# An antibody Fv against a Campylobacterales phage tail assembly protein

A threonine closes the target chain as modelled here, just past its last helix, offering a hydroxyl, a methyl group and exposed backbone in one small space. The target is a phage tail assembly protein from Campylobacterales, or possibly one domain of it, and the binder is an antibody Fv. Nothing was tested at the bench, so all structures and effects on binding come from computation.

Target sequence: MARKAKVIKFEEPIIVGGKEIKEVSMRVPKGKDLKAVSHIVDTHERDMTMVSNLCDLNATMNDFDEMDGKELQQLKKELIVFLT

Starting Fv: VH: QVQLQESGPGLVKPSETLSLTCAVSGYSITDDEYLGWIRQPPGKGLEWIGSIIDGEFTYYNPSLKSRVTISVDTSKNQFSLKLSSVTAADTAVYYCAGGRMGELGKENWGQGTLVTVSS VL: QSVLTQPPSVSAAPGQKVTISCSGSSSNKDLGLISWYQQLPGTAPKKLIYDASKRPSGIPDRFSGSKSGTSATLGITGLQTGDEADYYCGTVDSGLIHVFGGGTKLEIK

In silico complex, binder last:
């Protein structure tokens, strides 16, 4: 019954902090993960910060802004699956 | 078994606030719920109103956002909808729906309640 | 924000197959997380398909779903008279905004 972390493999590496990353493991969000970003007003920034935390990316918003759309959508889709 | 049941006034006057409550049974509303409200005008299609995640994060239909508030009362195991400044266009069957986060295949719906907005 | 377009109606005979399309509008850059719902007369909607092609427990495999870019399709094989209903696609986009299609009435025969 327990939900599991999701491994997300990228066709093209994403770049975070200048480093290429070919895959991430996104943890299942818990109440503490939502609480950690609850102070962020902009919903896009809040969701991407949660992605960074759940995937242990230590990513900046600029890292997401420069990310290819396909890989960004892979991350967003999994967050939506976890949250809904 | 999980059950959701809408309740509230069936008739609301124009310019007033429509207020509905959804009672949840079969599980406790906790830190991992995903809950929402959907409406359907008679003879027409479904329209999502808004959702609340983990009792805190709300997402609203942009066309309704200025008039909608969704909140959770964990002590009563209920969540609510308030829609302000109603008009006849807000006449619809209102459904509550949802379940636990990340359980997309286990979505539960209430039976629906008709709210008529009329003078 | 997004508009999801479905045909207003489709019809087929018992035992046959039907498909129902769901297409994004000209502003659709991301179709999002697609679900399909069946609404029998006088009842609440029931989820048939989630994540474009997955079936909730208890939904028979004669209901199927697929997604291609800006469109999604619900397939129903082995049609039964009890399948006569309204069918809606729904999406959750990357901003967690939900949109439903206009609905398709399935008439059997």
């Amino acid at each position: 019954m327990a939900r599991k972390a999701k491994v997300i493999k990228f066709e093209e590496p994403i770049i975070v902090g200048g480093k290429e990353i070919k895959e991430v493991s996104m943890r299942v969000p818990k109440g503490k993960d939502l609480k950690a970003v609850s102070h962020i007003v902009d919903t896009h920034e809040r969701d991407m910060t949660m992605v960074s935390n759940l995937c242990d990316l230590n990513a900046t918003m600029n890292d997401f802004d420069e990310m290819d759309g396909k890989e960004l959508q892979q991350l967003k889709k999994e967050l939506i699956v976890f949250l809904t | 078994q999980v059950q959701l049941q809408e309740s509230g006034p069936g008739l609301v006057k124009p310019s007033e606030t429509l207020s509905l409550t959804c009672a949840v049974s079969g599980y406790s509303i906790t830190d991992d719920e995903y809950l929402g409200w959907i409406r359907q005008p008679p003879g027409k299609g479904l329209e999502w109103i808004g959702s609340i995640i983990d009792g805190e994060f709300t997402y609203y239909n942009p066309s309704l956002k200025s008039r909608v508030t969704i909140s959770v009362d964990t002590s009563k195991n209920q969540f609510s909808l308030k829609l302000s400044s109603v008009t006849a266009a807000d006449t619809a069957v209102y459904y509550c729906a949802g379940g636990r986060m990340g359980e997309l295949g286990k979505e539960n719906w209430g039976q629906g309640t008709l709210v008529t907005v009329s003078s | 924000q997004s508009v999801l377009t479905q045909p207003p109606s489709v019809s087929a005979a018992p035992g046959q197959k039907v498909t129902i399309s769901c297409s994004g509008s000209s502003s659709n850059k991301d179709l999002g997380l697609i679900s399909w719902y069946q609404q029998l007369p006088g009842t609440a909607p029931k989820k048939l398909i989630y994540d474009a092609s997955k079936r909730p427990s208890g939904i028979p495999d004669r209901f199927s779903g697929s997604k291609s870019g800006t469109s999604a399709t619900l397939g129903i094989t082995g049609l039964q008279t009890g399948d006569e209903a309204d069918y809606y696609c729904g999406t959750v986009d990357s901003g967690l905004i939900h949109v439903f299609g206009g609905g398709t009435k399935l008439e059997i025969k």

Residues are numbered sequentially along each chain, without an antibody numbering scheme. A script chose the swaps, and each variant was built on and compared with the baseline, meaning the best design up to that point. The starting Fv could not be placed on the target with confidence.

## Heavy-chain M101R

The predicted effect of M101R, in CDR-H3, was large and positive, and the variant became the baseline. With the starting pose uncertain, methionine had no contacts to compare. Heavy-chain Arg101 hydrogen-bonded to the backbone of target Pro29 and Phe82, lay against Leu83 and the terminal Thr84, and used its own backbone to bond to Arg3.

Arginine's long stem and hydrogen-bond donors suit a mix of nonpolar surface and backbone carbonyls. That plausibly helped settle the pose, despite the like charge of target Arg3 nearby.

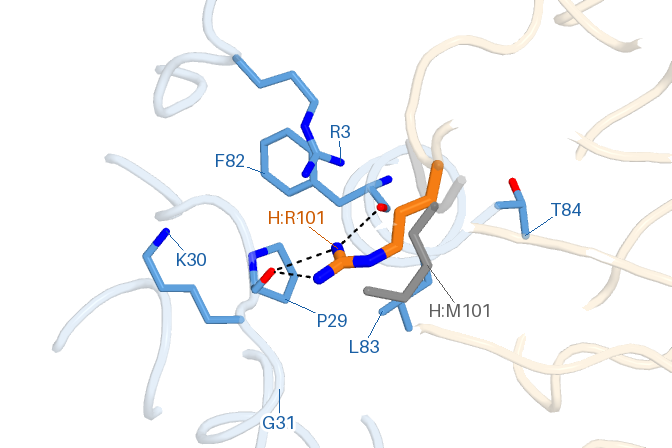
Heavy-chain M101R near target Arg3, Pro29, Phe82, Leu83 and Thr84, with the old side chain in gray, the new one in orange and target residues in blue. Dashes in these pictures mark polar contacts in a single prediction; some don't hold up in repeat predictions, and the text doesn't count them.

## Heavy-chain G55F

Computed binding went down with G55F in CDR-H2, and the swap was set aside. Neither glycine nor phenylalanine kept a steady contact with the target, so the interface offers no explanation. The loop may have missed glycine's backbone freedom in this setting.

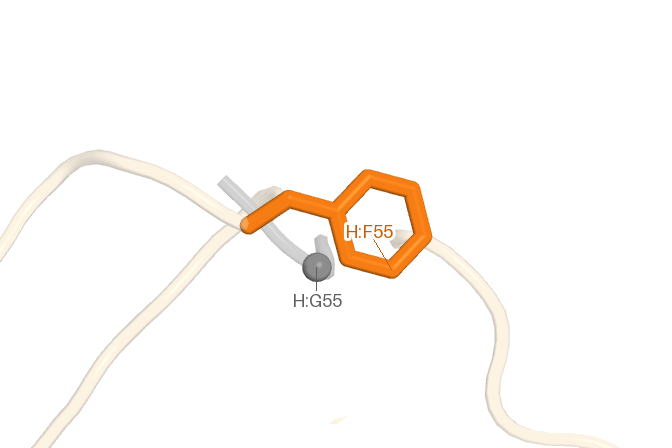
Heavy-chain G55F, with no target residue close enough to be drawn.

## Heavy-chain L104R

L104R, also in CDR-H3, raised computed binding and was carried forward. Leucine had simply rested against target Val81 and Thr84. Arginine stayed against Thr84 and added hydrogen bonds to it and to the Val81 backbone. Carbonyls at the end of a helix lack their usual partners, which probably makes a positively charged donor welcome here.

Other contacts shifted too. Heavy-chain Phe57 moved from target Lys35 onto Val37, Arg46 and Met50, while heavy-chain Arg101 left Thr84 and light-chain Asp51 lost its salt bridge to Lys77.

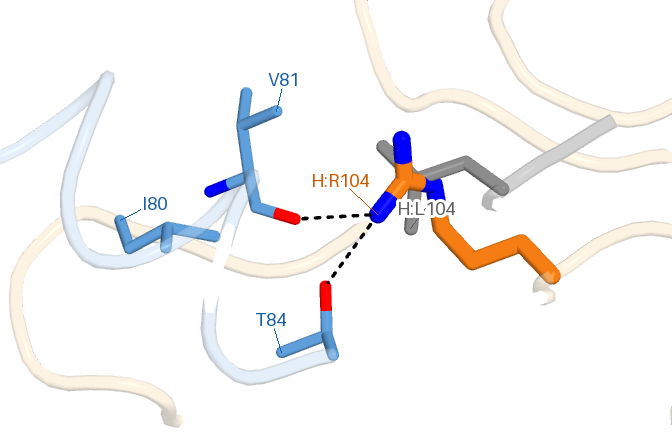
Heavy-chain L104R beside target Ile80, Val81 and Thr84.

## Heavy-chain D54Y

For D54Y in CDR-H2 the predicted effect was negative, so the baseline stood. Aspartate had leaned on target Leu34. Tyrosine kept that contact, spread onto Lys30 and Gly31, and hydrogen-bonded to the Pro29 backbone. These additions do not account for the decline, though fitting a bulky ring here may have carried a cost.

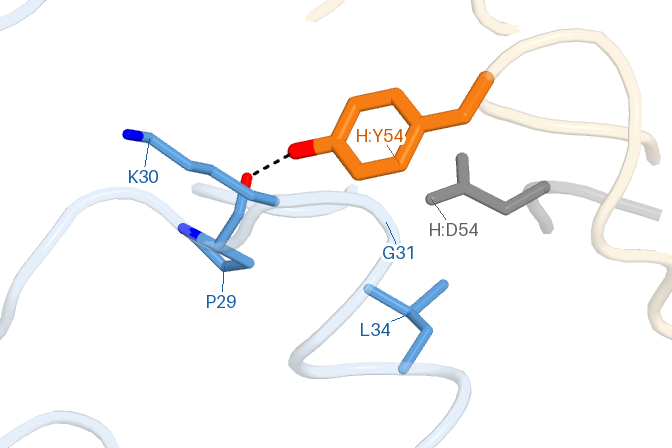
Heavy-chain D54Y beside target Pro29, Lys30, Gly31 and Leu34.

## Heavy-chain Y34Q/Y59S

Pairing Y34Q in CDR-H1 with Y59S in CDR-H2 left computed binding about level, and neither was kept. Glutamine preserved the old tyrosine's contact with target Thr84 and added a hydrogen bond to its backbone. Serine gave up everything heavy-chain Tyr59 had done, which was to lie against target Thr43 and Asp47 and hydrogen-bond to Arg46 and Asp47.

Heavy-chain Phe57 also slipped off target Val37 and Ser38, and light-chain Ser94 off Lys76. A gain may have offset a loss, or both swaps may have mattered little.

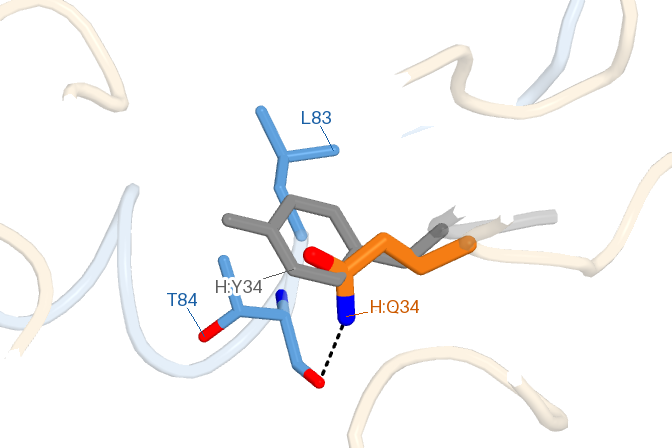
Heavy-chain Y34Q beside target Leu83 and Thr84.

## Heavy-chain E56Q/R104N with light-chain S94D

Together, heavy-chain E56Q/R104N and light-chain S94D lowered computed binding, and all were dropped. In CDR-H2, heavy-chain Glu56 had only grazed target Ser38, and glutamine brushed Leu34, Lys35 and Ser38 just as lightly. In CDR-L3, light-chain Asp94 kept serine's contact with target Lys76 and added a salt bridge to it.

Heavy-chain Asn104, however, lost arginine's hold on target Val81 and Thr84, presumably for lack of reach, and heavy-chain Tyr59 no longer packed against Asp47. The lost arginine is the likeliest cause, although this variant did not isolate it.

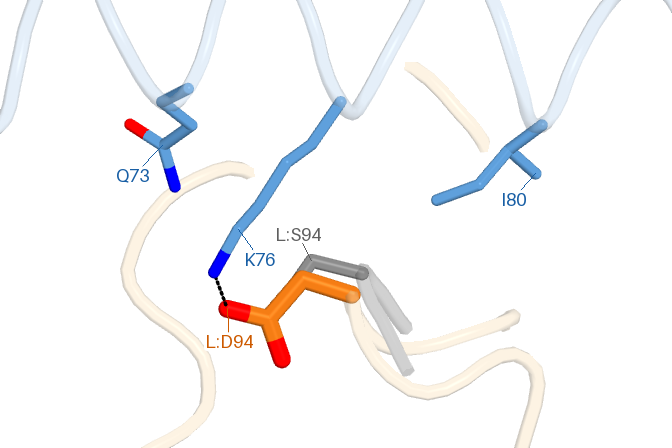
Light-chain S94D beside target Gln73, Lys76 and Ile80.

## Heavy-chain G102V/E103V

G102V/E103V in CDR-H3 sent computed binding sharply down and was discarded. Heavy-chain Gly102 had made a backbone-to-backbone hydrogen bond with target Thr84, and Glu103 had skimmed Arg3 and Thr84. Neither valine made a lasting contact, and heavy-chain Arg101 lost its bond to the target Pro29 backbone.

Valine branches close to the main chain and restricts its shape, so the pair probably distorted the loop that meets the target's end. Their separate shares are unknown.

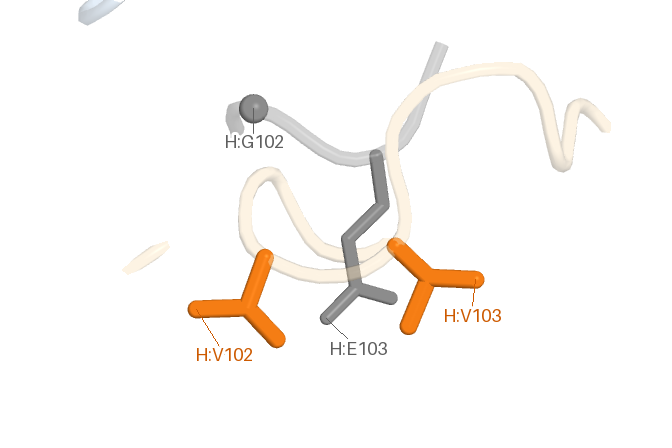
Heavy-chain G102V/E103V, with the old binder laid onto the new pose and no target residue near enough to be drawn.

## Heavy-chain E56Q/R104L

The predicted effect of E56Q/R104L was strongly negative, leaving the baseline in place. Heavy-chain Gln56 again made only glancing contact with target Leu34, Lys35 and Ser38. Leu104 still touched target Thr84, but its side chain could not replace arginine's hydrogen bonds there or at Val81.

Heavy-chain Arg101 regained contact with Thr84, while light-chain Asp30 lost its salt bridge to target Lys77. Suspicion again fell on heavy-chain position 104, but E56Q had accompanied both declines.

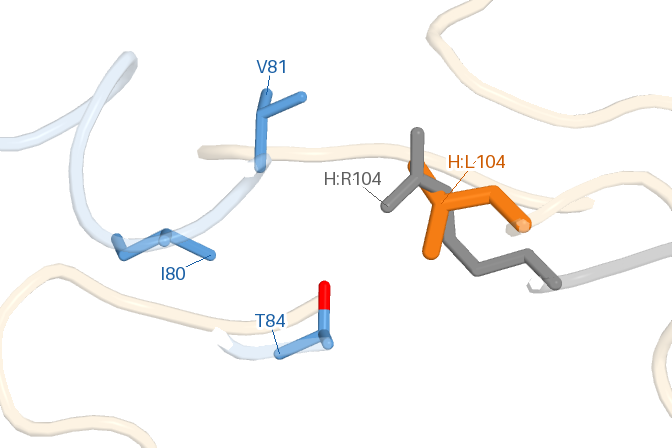
Heavy-chain R104L beside target Ile80, Val81 and Thr84.

## Light-chain V92I

V92I in CDR-L3 made little predicted difference and was not retained. Valine sat against target Ile80, and isoleucine did the same while also reaching Thr84. Either branched nonpolar side chain seemed adequate for this patch.

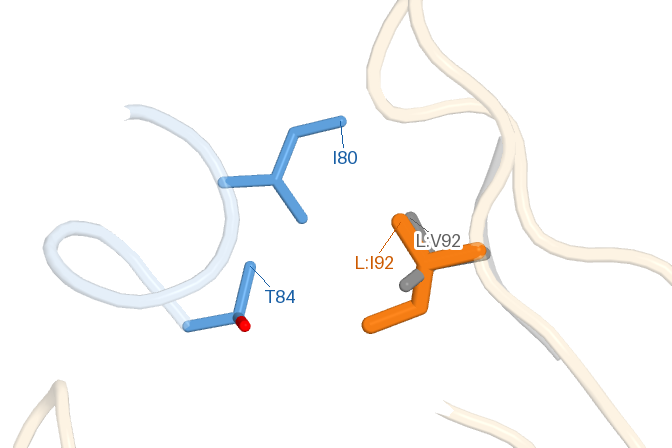
Light-chain V92I beside target Ile80 and Thr84.

## Light-chain S94L

Computed binding went up with S94L, which joined the baseline. Serine had touched only target Lys76, whereas leucine lay across Gln73, Lys76 and Lys77 on the last helix. These residues have polar tips, but their hydrocarbon stems can form a nonpolar shelf, and covering it likely explains the gain.

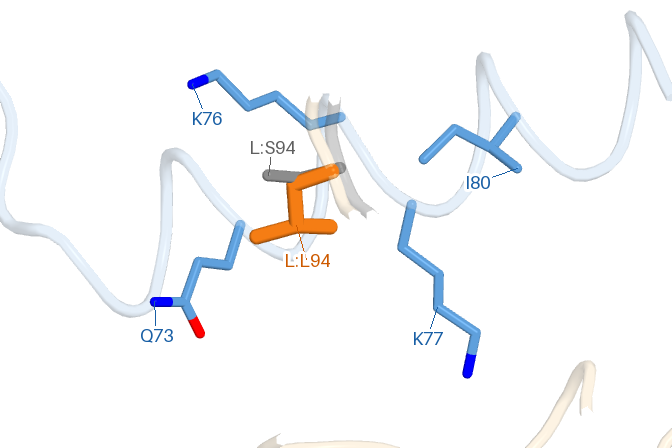
Light-chain S94L beside target Gln73, Lys76, Lys77 and Ile80.

## Light-chain L94H

L94H had a negative predicted effect, so leucine stayed. Histidine remained against target Gln73 and Lys76 and gained a hydrogen bond to Gln73, but it no longer reached Lys77. Heavy-chain Tyr59 also lost its packing against target Asp47. An exposed hydrogen bond competes with water, and this one apparently did not repay the loss of leucine's nonpolar cover.

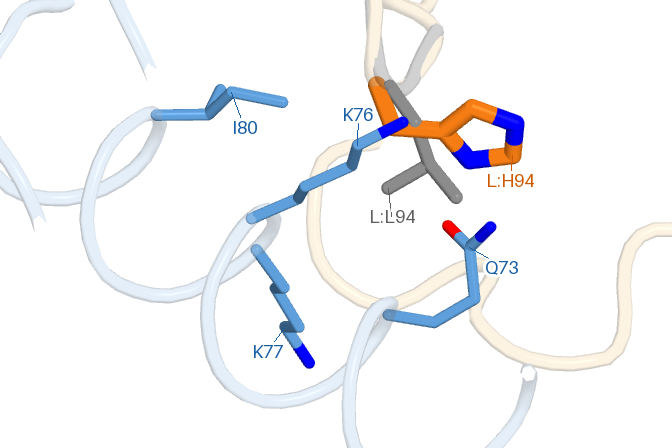
Light-chain L94H beside target Gln73, Lys76, Lys77 and Ile80.

## Heavy-chain Y34F/F57Y

With Y34F/F57Y the predicted effect was positive, and both swaps entered the baseline. Heavy-chain Phe34 met target Thr84 as tyrosine had. In CDR-H2, Tyr57 kept the phenylalanine's seat among target Leu34, Val37, Arg46 and Met50 and added hydrogen bonds to Arg46 and Asp47.

Tyrosine suits a nonpolar patch with a charged rim, since the ring can pack while the hydroxyl finds partners. That is an attractive explanation, but removing the hydroxyl at heavy-chain position 34 may also have contributed.

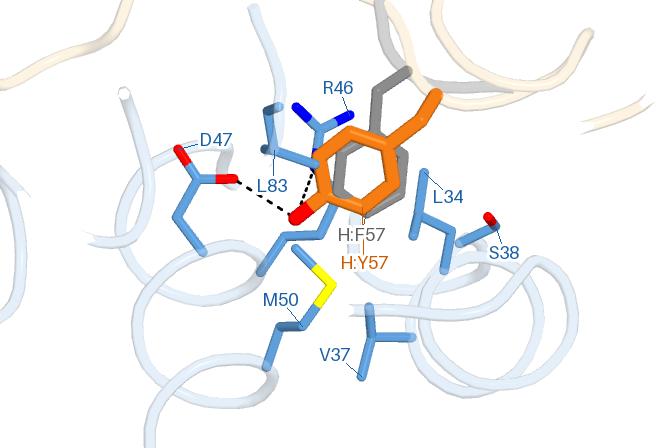
Heavy-chain F57Y among target Leu34, Val37, Arg46, Asp47 and Met50.

## Heavy-chain D54G

Computed binding hardly moved with D54G, and the baseline was unchanged. Aspartate's contact with target Leu34 dwindled to a light touch, and heavy-chain Ile53 lost Leu34 as well. Meanwhile heavy-chain Tyr57 picked up target Leu83, and light-chain Leu33 picked up Ile80. The aspartate appeared dispensable, perhaps because its neighbours could resettle.

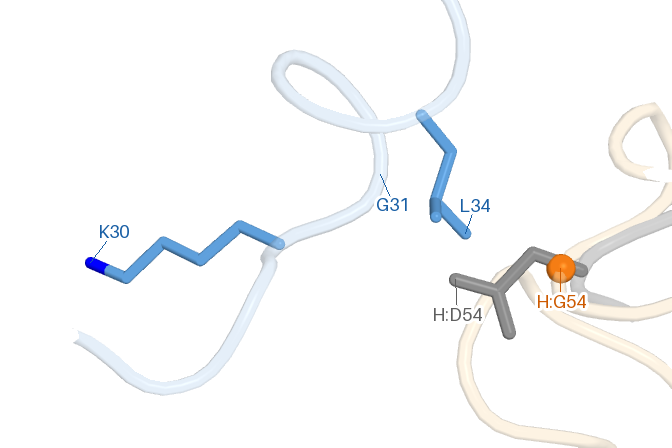
Heavy-chain D54G beside target Lys30, Gly31 and Leu34.

## Heavy-chain R104L

On its own, R104L drove computed binding far down and was rejected. Leucine kept the packing against target Thr84 but forfeited the hydrogen bonds to that residue and to the Val81 backbone. Heavy-chain Arg101 gained a bond to the target Phe82 backbone and light-chain Leu33 reached Ile80, evidently without making up the loss.

This variant isolated the arginine's importance. Together with the asparagine result, it suggests that the position needs both reach and hydrogen-bond donors.

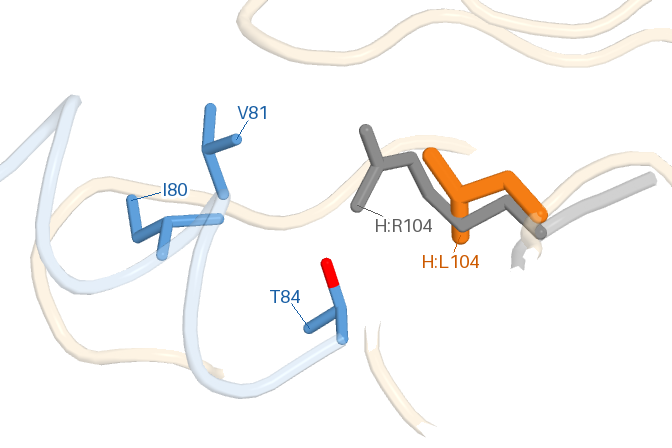
Heavy-chain R104L as a single swap, near target Ile80, Val81 and Thr84.

## Heavy-chain R101L

The predicted effect of R101L was roughly neutral, and arginine remained in the baseline. Leucine lost the hydrogen bond to the target Pro29 backbone, but it removed the like charge beside Arg3 and lay against Thr84 as well as Leu83. Elsewhere, heavy-chain Tyr59 reached target Leu83, heavy-chain Lys65 bonded to Thr43, and heavy-chain Ile53 left Leu34.

Packing and relief from repulsion may have balanced the lost bond. Arginine was therefore not essential in this more developed interface, and the contacts leave open why methionine had fared so poorly at the start.

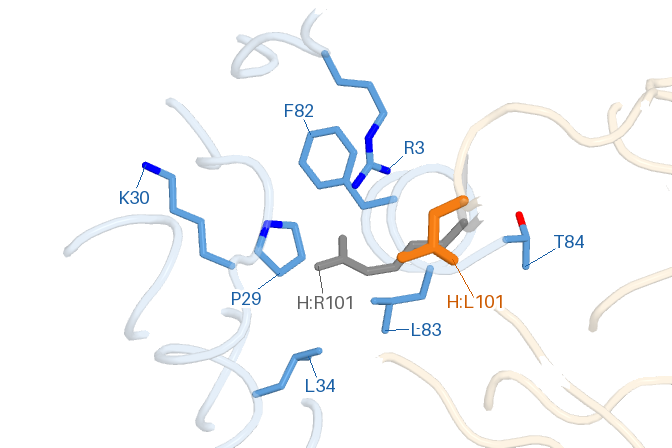
Heavy-chain R101L near target Arg3, Pro29, Phe82, Leu83 and Thr84.

## Heavy-chain D54G/G55F/Y59N

D54G/G55F/Y59N, all in CDR-H2, raised computed binding and became the baseline. Heavy-chain Gly54 only grazed target Leu34, where aspartate had packed, and Phe55 made no more steady contact than glycine had. Asn59 traded tyrosine's contacts with target Thr43 and Asp47 for a hydrogen bond to Arg46.

Heavy-chain Tyr57 gained target Leu83 and light-chain Asp30 packed against Lys77, although heavy-chain Arg100 now sat near the like-charged Arg3. Alone, D54G had been neutral and G55F had been negative on an earlier baseline, while Y59N was never tried separately. The new glycine may have restored flexibility that G55F removed, but the credit belongs to the combination.

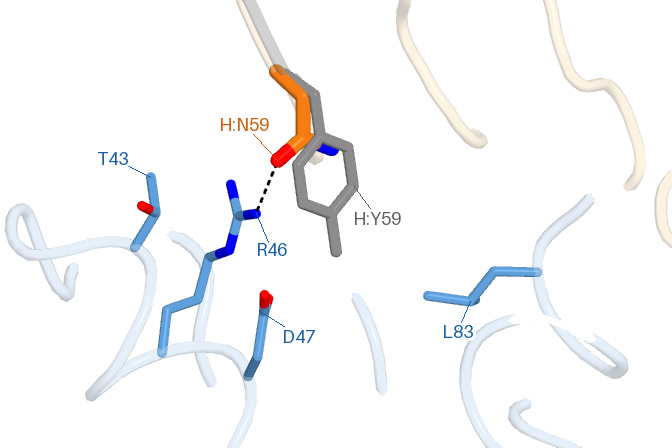
Heavy-chain Y59N beside target Thr43, Arg46, Asp47 and Leu83.

## The resulting Fv

That last variant was the best overall, with a confidently modelled interface and computed binding far above the start. It carried heavy-chain Y34F/D54G/G55F/F57Y/Y59N/M101R/L104R and light-chain S94L.

Final Fv: VH: QVQLQESGPGLVKPSETLSLTCAVSGYSITDDEFLGWIRQPPGKGLEWIGSIIGFEYTNYNPSLKSRVTISVDTSKNQFSLKLSSVTAADTAVYYCAGGRRGERGKENWGQGTLVTVSS VL: QSVLTQPPSVSAAPGQKVTISCSGSSSNKDLGLISWYQQLPGTAPKKLIYDASKRPSGIPDRFSGSKSGTSATLGITGLQTGDEADYYCGTVDLGLIHVFGGGTKLEIK

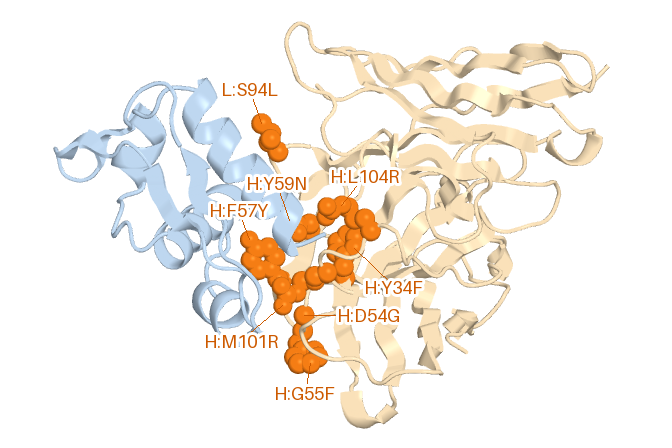
The whole final complex, with the target in pale blue, the binder in pale orange and side chains that differ from the start as orange spheres.

## What this target wants from a binder

The predictions most clearly favor hydrogen bonding to the target's end, at Val81 and Thr84. Heavy-chain Arg104 supplied a long donor side chain there, and Gly102 paired its backbone with that of Thr84. Heavy-chain position 101 packed against target Leu83 and accepted either arginine or leucine in the developed interface.

The patch formed by target Leu34, Val37, Arg46, Met50 and Leu83 suited an aromatic ring at heavy-chain position 57. The best design had tyrosine there, bonding to target Asp47, with heavy-chain Asn59 bonding to Arg46.

Along the last helix, the predictions favor leucine at light-chain position 94 over the stems of target Gln73 and Lys76, and either valine or isoleucine at position 92 against Ile80. Salt bridges flanked the final interface, from light-chain Asp30 to target Lys77 and from heavy-chain Asp32 to Arg3, though neither was probed directly.

The predictions argue against a nonpolar or short side chain at heavy-chain position 104, paired valines at 102 and 103, tyrosine at 54, and histidine in place of light-chain Leu94. Added contacts did not reliably raise computed binding, and a swap that lowered it alone could still be part of a favorable combination.